# Mutating a nanobody against a HEPN domain protein

The starting design was a 112-residue nanobody, modelled against a HEPN domain-containing protein from Candidatus Falkowbacteria. It sat on a largely helical surface rich in basic residues, held by all three CDRs and a little of the framework.

Target sequence: MKTTKQQEINFLQIRSFLESVERRLKKAEQILKVDEQSGFQAAYEAMIRASLGFMLSFGRRPRSTVGHHKIIIEFVGQKFGNKYVSLIGSFDEMRKKRNKAIYEPFGTIGEKEAADAIKTAKEFIGIVYNHIRDKDRQPTLKI

Starting nanobody: EVQLVESGGGLVQAGGSLRLSCVASGIDVDELLLAWYRQPPGNERDWVATIFLGVTDYADSVKGRFTVSRDNAKNTLYLQMNSLEPEDTATYYCWDELTEIWGQGTLVTVSS

Numbering runs sequentially along each chain, not by an antibody scheme. CDR1 faced the target's R24 and R49, CDR2 lay against its Q13, F17, L52 and R61, and CDR3 reached its I48, H69 and R98.

Every structure and outcome here was computed, and none was measured. Each mutant was built on the best design so far, the incumbent, and compared with it.

## E31Q/L53H

In CDR1, E31 formed a salt bridge with the target's R24 and met R49 through packing and a backbone hydrogen bond. In CDR2, L53 packed on the target's F17 and hydrogen-bonded to Q13 through its backbone. Predicted binding was reduced. The mutant had no reliable pose, so the lost charge and the lost leucine could not be judged separately.

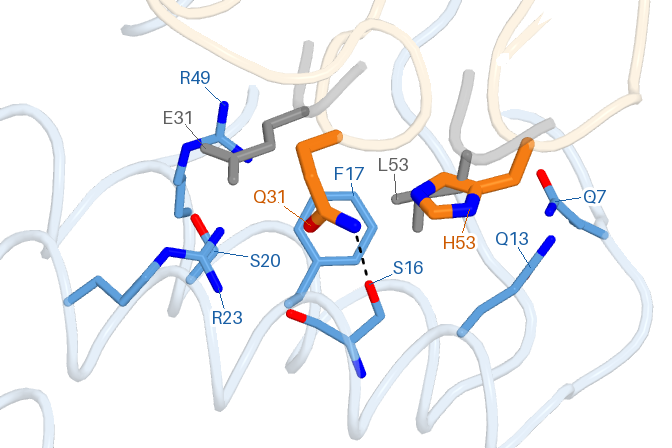
E31Q/L53H near the target's Q13, F17 and R49, with old side chains gray, new ones orange and target residues blue. These views use one predicted model apiece and draw its polar contacts as dashes; the text goes by what most predictions agree on, which may be fewer bonds.

## L33I

L33, in CDR1, only grazed the target's P62. Isoleucine left predicted binding essentially unchanged and was not kept. It packed on the target's L52, but the nanobody's F52 lost its own contact there, suggesting an even trade.

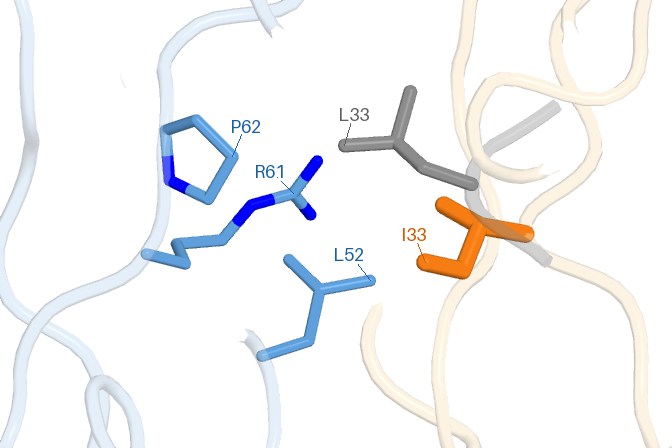
L33I beside the target's L52, R61 and P62.

## E31Y

This mutation replaced the glutamate that bridged to the target's R24 and lay against R49. It was predicted to be tolerated, and the incumbent stayed. Tyrosine kept the backbone bond to R49 and packed on the target's F17, perhaps offsetting the missing salt bridge.

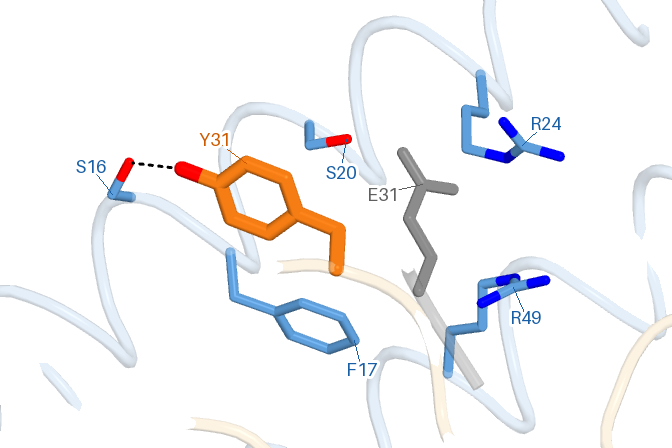
E31Y among the target's F17, R24 and R49.

## E100L

E100, in CDR3, packed on the target's H69 and formed a salt bridge with R98. With leucine, the nanobody was less likely to bind, by the model. No convincing pose emerged, plausibly because leucine offers the arginine no countercharge.

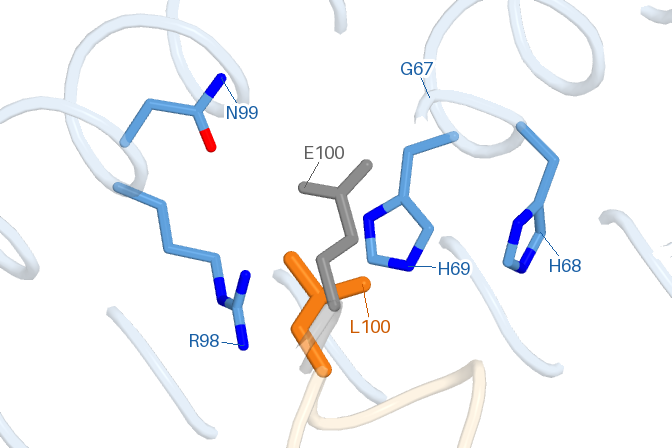
E100L near the target's H69 and R98.

## T99R

The neighboring T99 made a backbone hydrogen bond to the target's R98. Arginine here was predicted to be damaging. The placement of the nanobody became uncertain, though a long, positive side chain would seem ill suited to such basic surroundings.

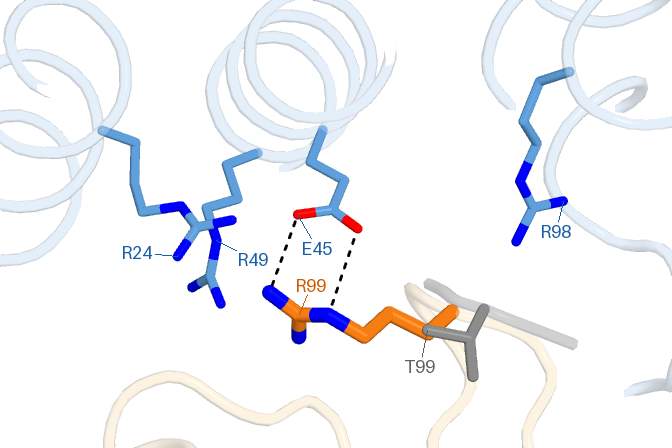
T99R with the target's E45, R49 and R98.

## D28Y/L98F

D28, in CDR1, had no lasting target contact, while L98, in CDR3, packed on the target's I48 and hydrogen-bonded to H69 through its backbone. The double mutant was a poorer predicted binder, with no dependable pose. Phenylalanine may have been too bulky, but the loss of the aspartate could also have mattered.

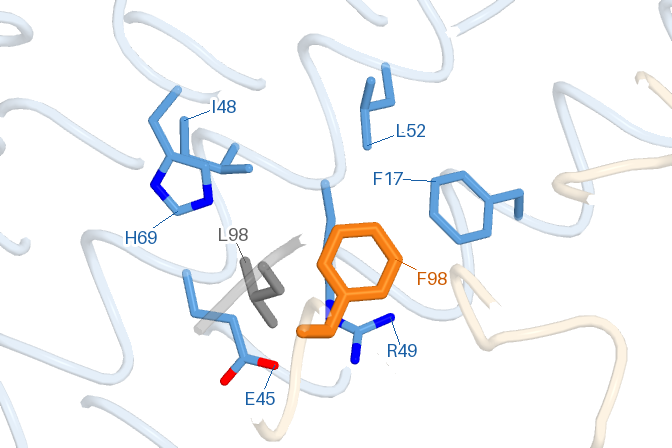
L98F near the target's I48, R49, L52 and H69.

## L33P

Proline replaced the leucine that brushed the target's P62. Predicted binding stayed about level, and the mutation was left behind. P33 packed on the target's L52 and the nanobody's E31 gained a hydrogen bond to S20, but framework W47 came off the target's S64. The shifts apparently balanced out.

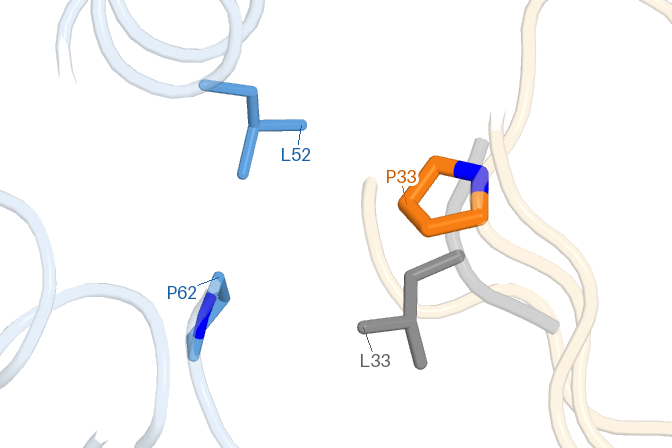
L33P beside the target's L52 and P62.

## L98H

Here L98, with its contacts to the target's I48 and H69, was changed alone. The modelled interface deteriorated, and the mutant could not be placed with confidence. A flat, polar ring probably fits this spot less well than an aliphatic side chain.

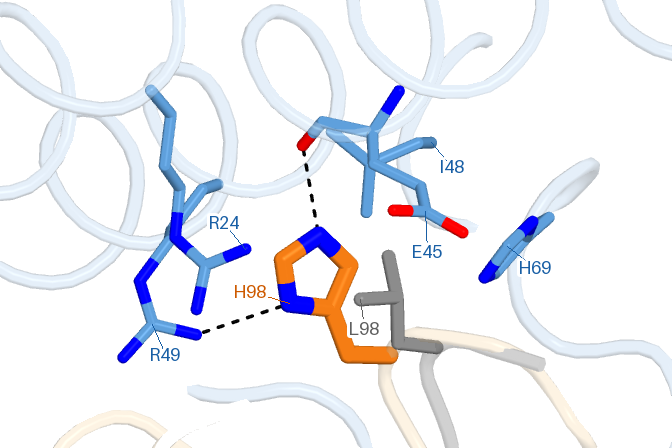
L98H with the target's E45, I48, R49 and H69.

## L33F

Phenylalanine was substituted for L33, which barely reached the target's P62. Predicted binding improved, making this mutant the incumbent. F33 packed on both L52 and P62 of the target, whereas isoleucine and proline had packed only on L52. Spanning that hydrophobic patch likely explains the gain, even though the nanobody's L98 slipped off I48.

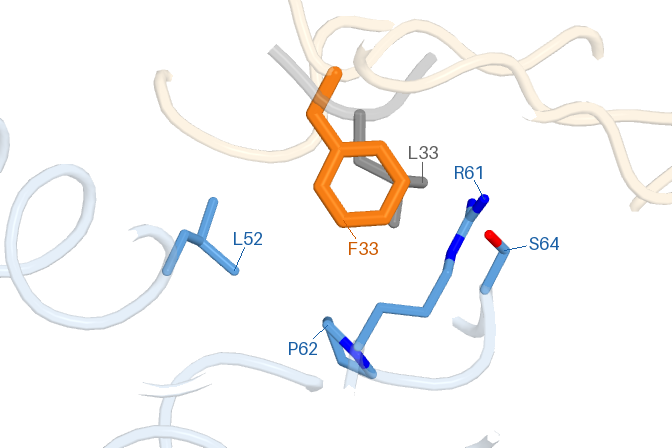
L33F among the target's L52, R61, P62 and S64.

## G54D/L98I

G54, in CDR2, made no consistent target contact. L98 now packed on the target's R49 and L52 and retained its backbone bond to H69. The pair was predicted to be advantageous, and both mutations were carried forward.

I98 kept those contacts and added the target's I48, while D54 only skimmed Q13. Elsewhere, the nanobody's D57 regained a salt bridge with R61, and its E97 hydrogen-bonded to H68. Isoleucine's branched shape may fit more snugly, but neither mutation was tested alone.

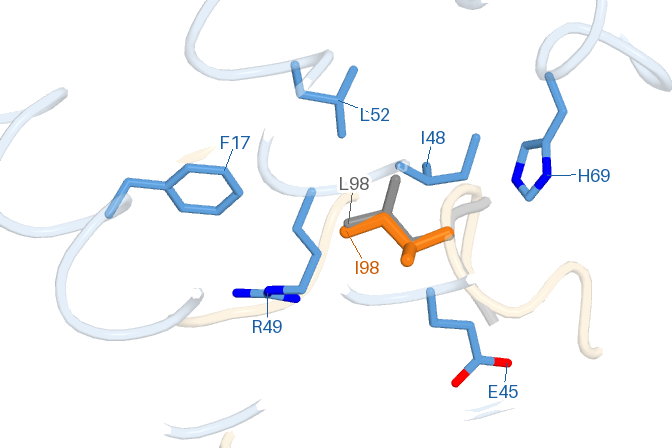
L98I against the target's I48, R49, L52 and H69.

## E100K

Lysine reversed the charge of E100, the partner of the target's R98 and H69. Predicted binding was sharply reduced. K100 still packed on H69, but the salt bridge was gone, as was the one from the nanobody's D57 to R61. Together with E100L, this suggests that position 100 needs its negative charge.

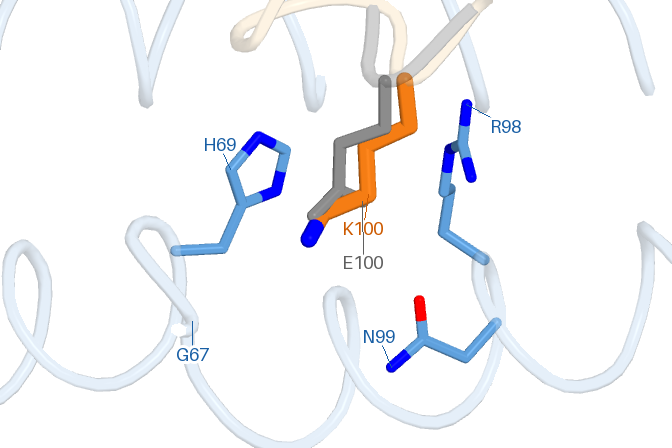
E100K near the target's H69, R98 and N99.

## V55G

V55, in CDR2, packed on the target's Q7. Removing its side chain gave a better predicted binder, which became the incumbent. G55 made only glancing contact with the target's Q7 and R61, but the adjacent T56 gained a backbone hydrogen bond to R61. Glycine's flexibility may have let the loop settle against the target's strand.

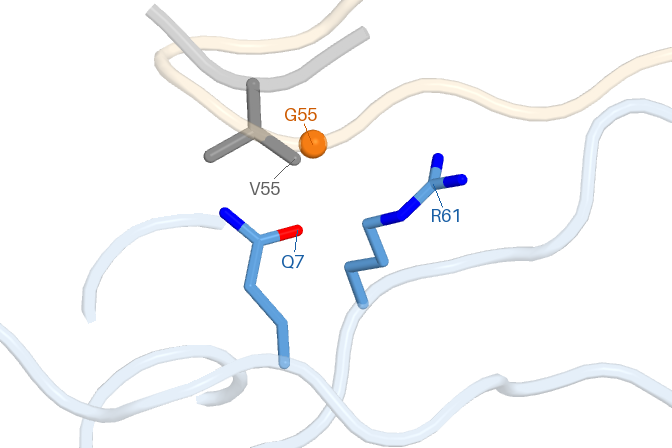
V55G beside the target's Q7 and R61.

## I27E

I27, in CDR1, had come to rest against the target's R24. With glutamate there, the modelled interface improved, and the mutation was kept. E27 formed a salt bridge with R24, and this charge pairing apparently outweighed the loss of the nanobody's T56 bond to R61 and its I98 packing on I48.

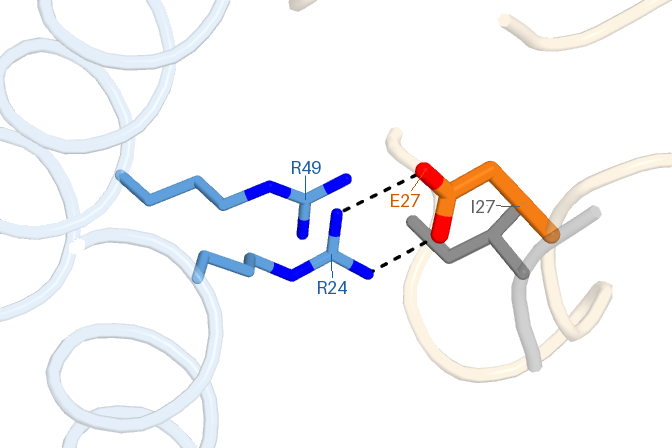
I27E facing the target's R24 and R49.

## F33S

Serine replaced the ring that spanned the target's L52 and P62. The mutant was far less likely to bind, by the model. S33 held no stable contact, and CDR1 rearranged: D28 engaged the target's R24 and K27, while the nanobody's E27 and E31 lost their salt bridges to R24, and E31 also lost R23. The phenylalanine thus seemed to position the loop as well as cover the patch.

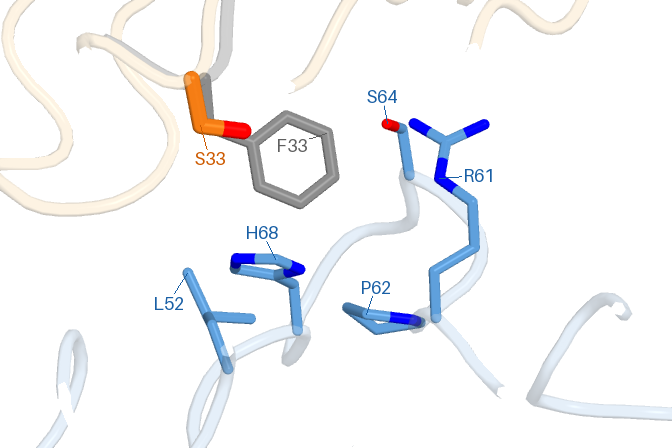
F33S with the target's L52, P62, S64 and H68.

## L53Y

In the incumbent, L53 packed on the target's Q13. Tyrosine made a poorer predicted binder and was dropped. Y53 packed on the target's F17 instead, and that exchange alone does not clearly explain the decline.

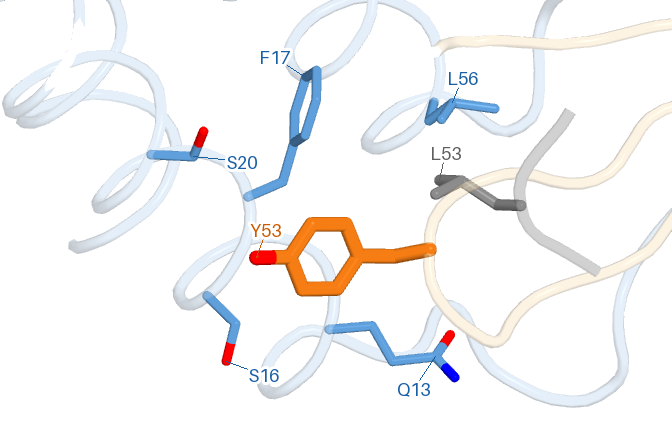
L53Y near the target's Q13, F17 and L56.

## E97L

E97, in CDR3, packed against and hydrogen-bonded to the target's S64 and H68, and its backbone bonded to H69. Leucine improved predicted binding and was retained. L97 gave up the side-chain hydrogen bonds, kept the backbone one, and packed on the target's P62 and H68. The nanobody's I98 also returned to I48, and G55 made a backbone bond to R61. A nonpolar side chain probably suits the edge of the P62 patch better than a charge does.

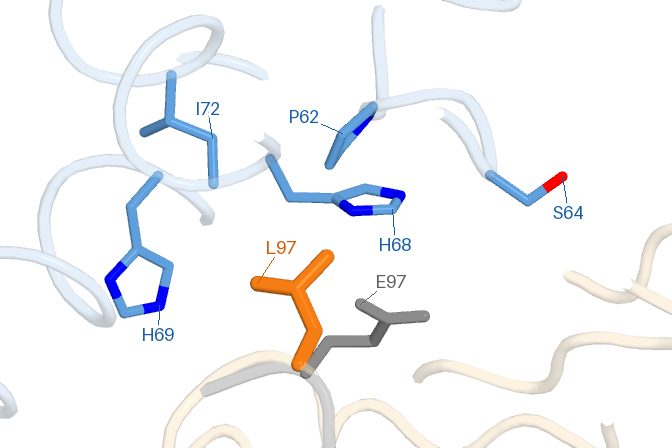
E97L among the target's P62, S64, H68 and H69.

## The final design

The best design carried I27E/L33F/G54D/V55G/E97L/L98I. It was a far better predicted binder than the starting nanobody, with a confidently modelled interface.

Final nanobody: EVQLVESGGGLVQAGGSLRLSCVASGEDVDELFLAWYRQPPGNERDWVATIFLDGTDYADSVKGRFTVSRDNAKNTLYLQMNSLEPEDTATYYCWDLITEIWGQGTLVTVSS

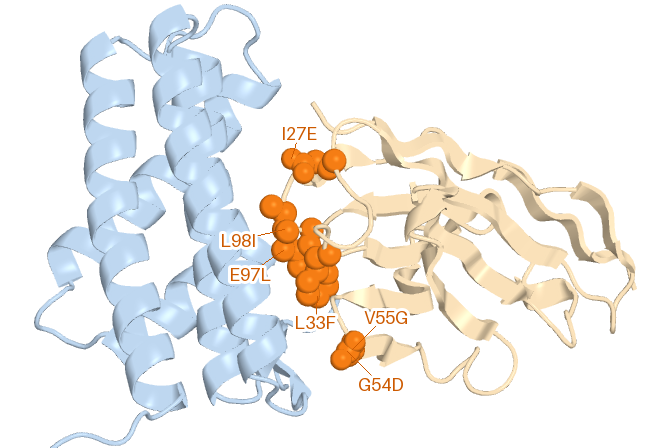
The final complex, with the target pale blue, the nanobody pale orange and side chains that differ from the start as orange spheres.

## What this target wants

The predictions favor a hydrophobic center flanked by acidic residues. In the center, the nanobody's F33 covered the target's L52 and P62, with F52 alongside on F17, L52 and L56. Aliphatic side chains suited nanobody positions 97 and 98, packing on the target's P62 and H68 and on its I48, R49 and L52, respectively. The CDR3 backbone bonded to the target's H69 and R98.

Around that center, the nanobody's E27 paired with R24 and R49, E31 with R23 and R24, D57 with K5, and E100 with R98. The charge at 100 looked essential, whereas position 31 accepted tyrosine in the starting design. In CDR2, the predictions favor leucine at 53 and glycine at 55, whose backbone met the target's R61.

They disfavor positive charge at nanobody positions 99 and 100, leucine at 100, a small polar residue at 33, tyrosine at 53, and histidine, or possibly any ring, at 98.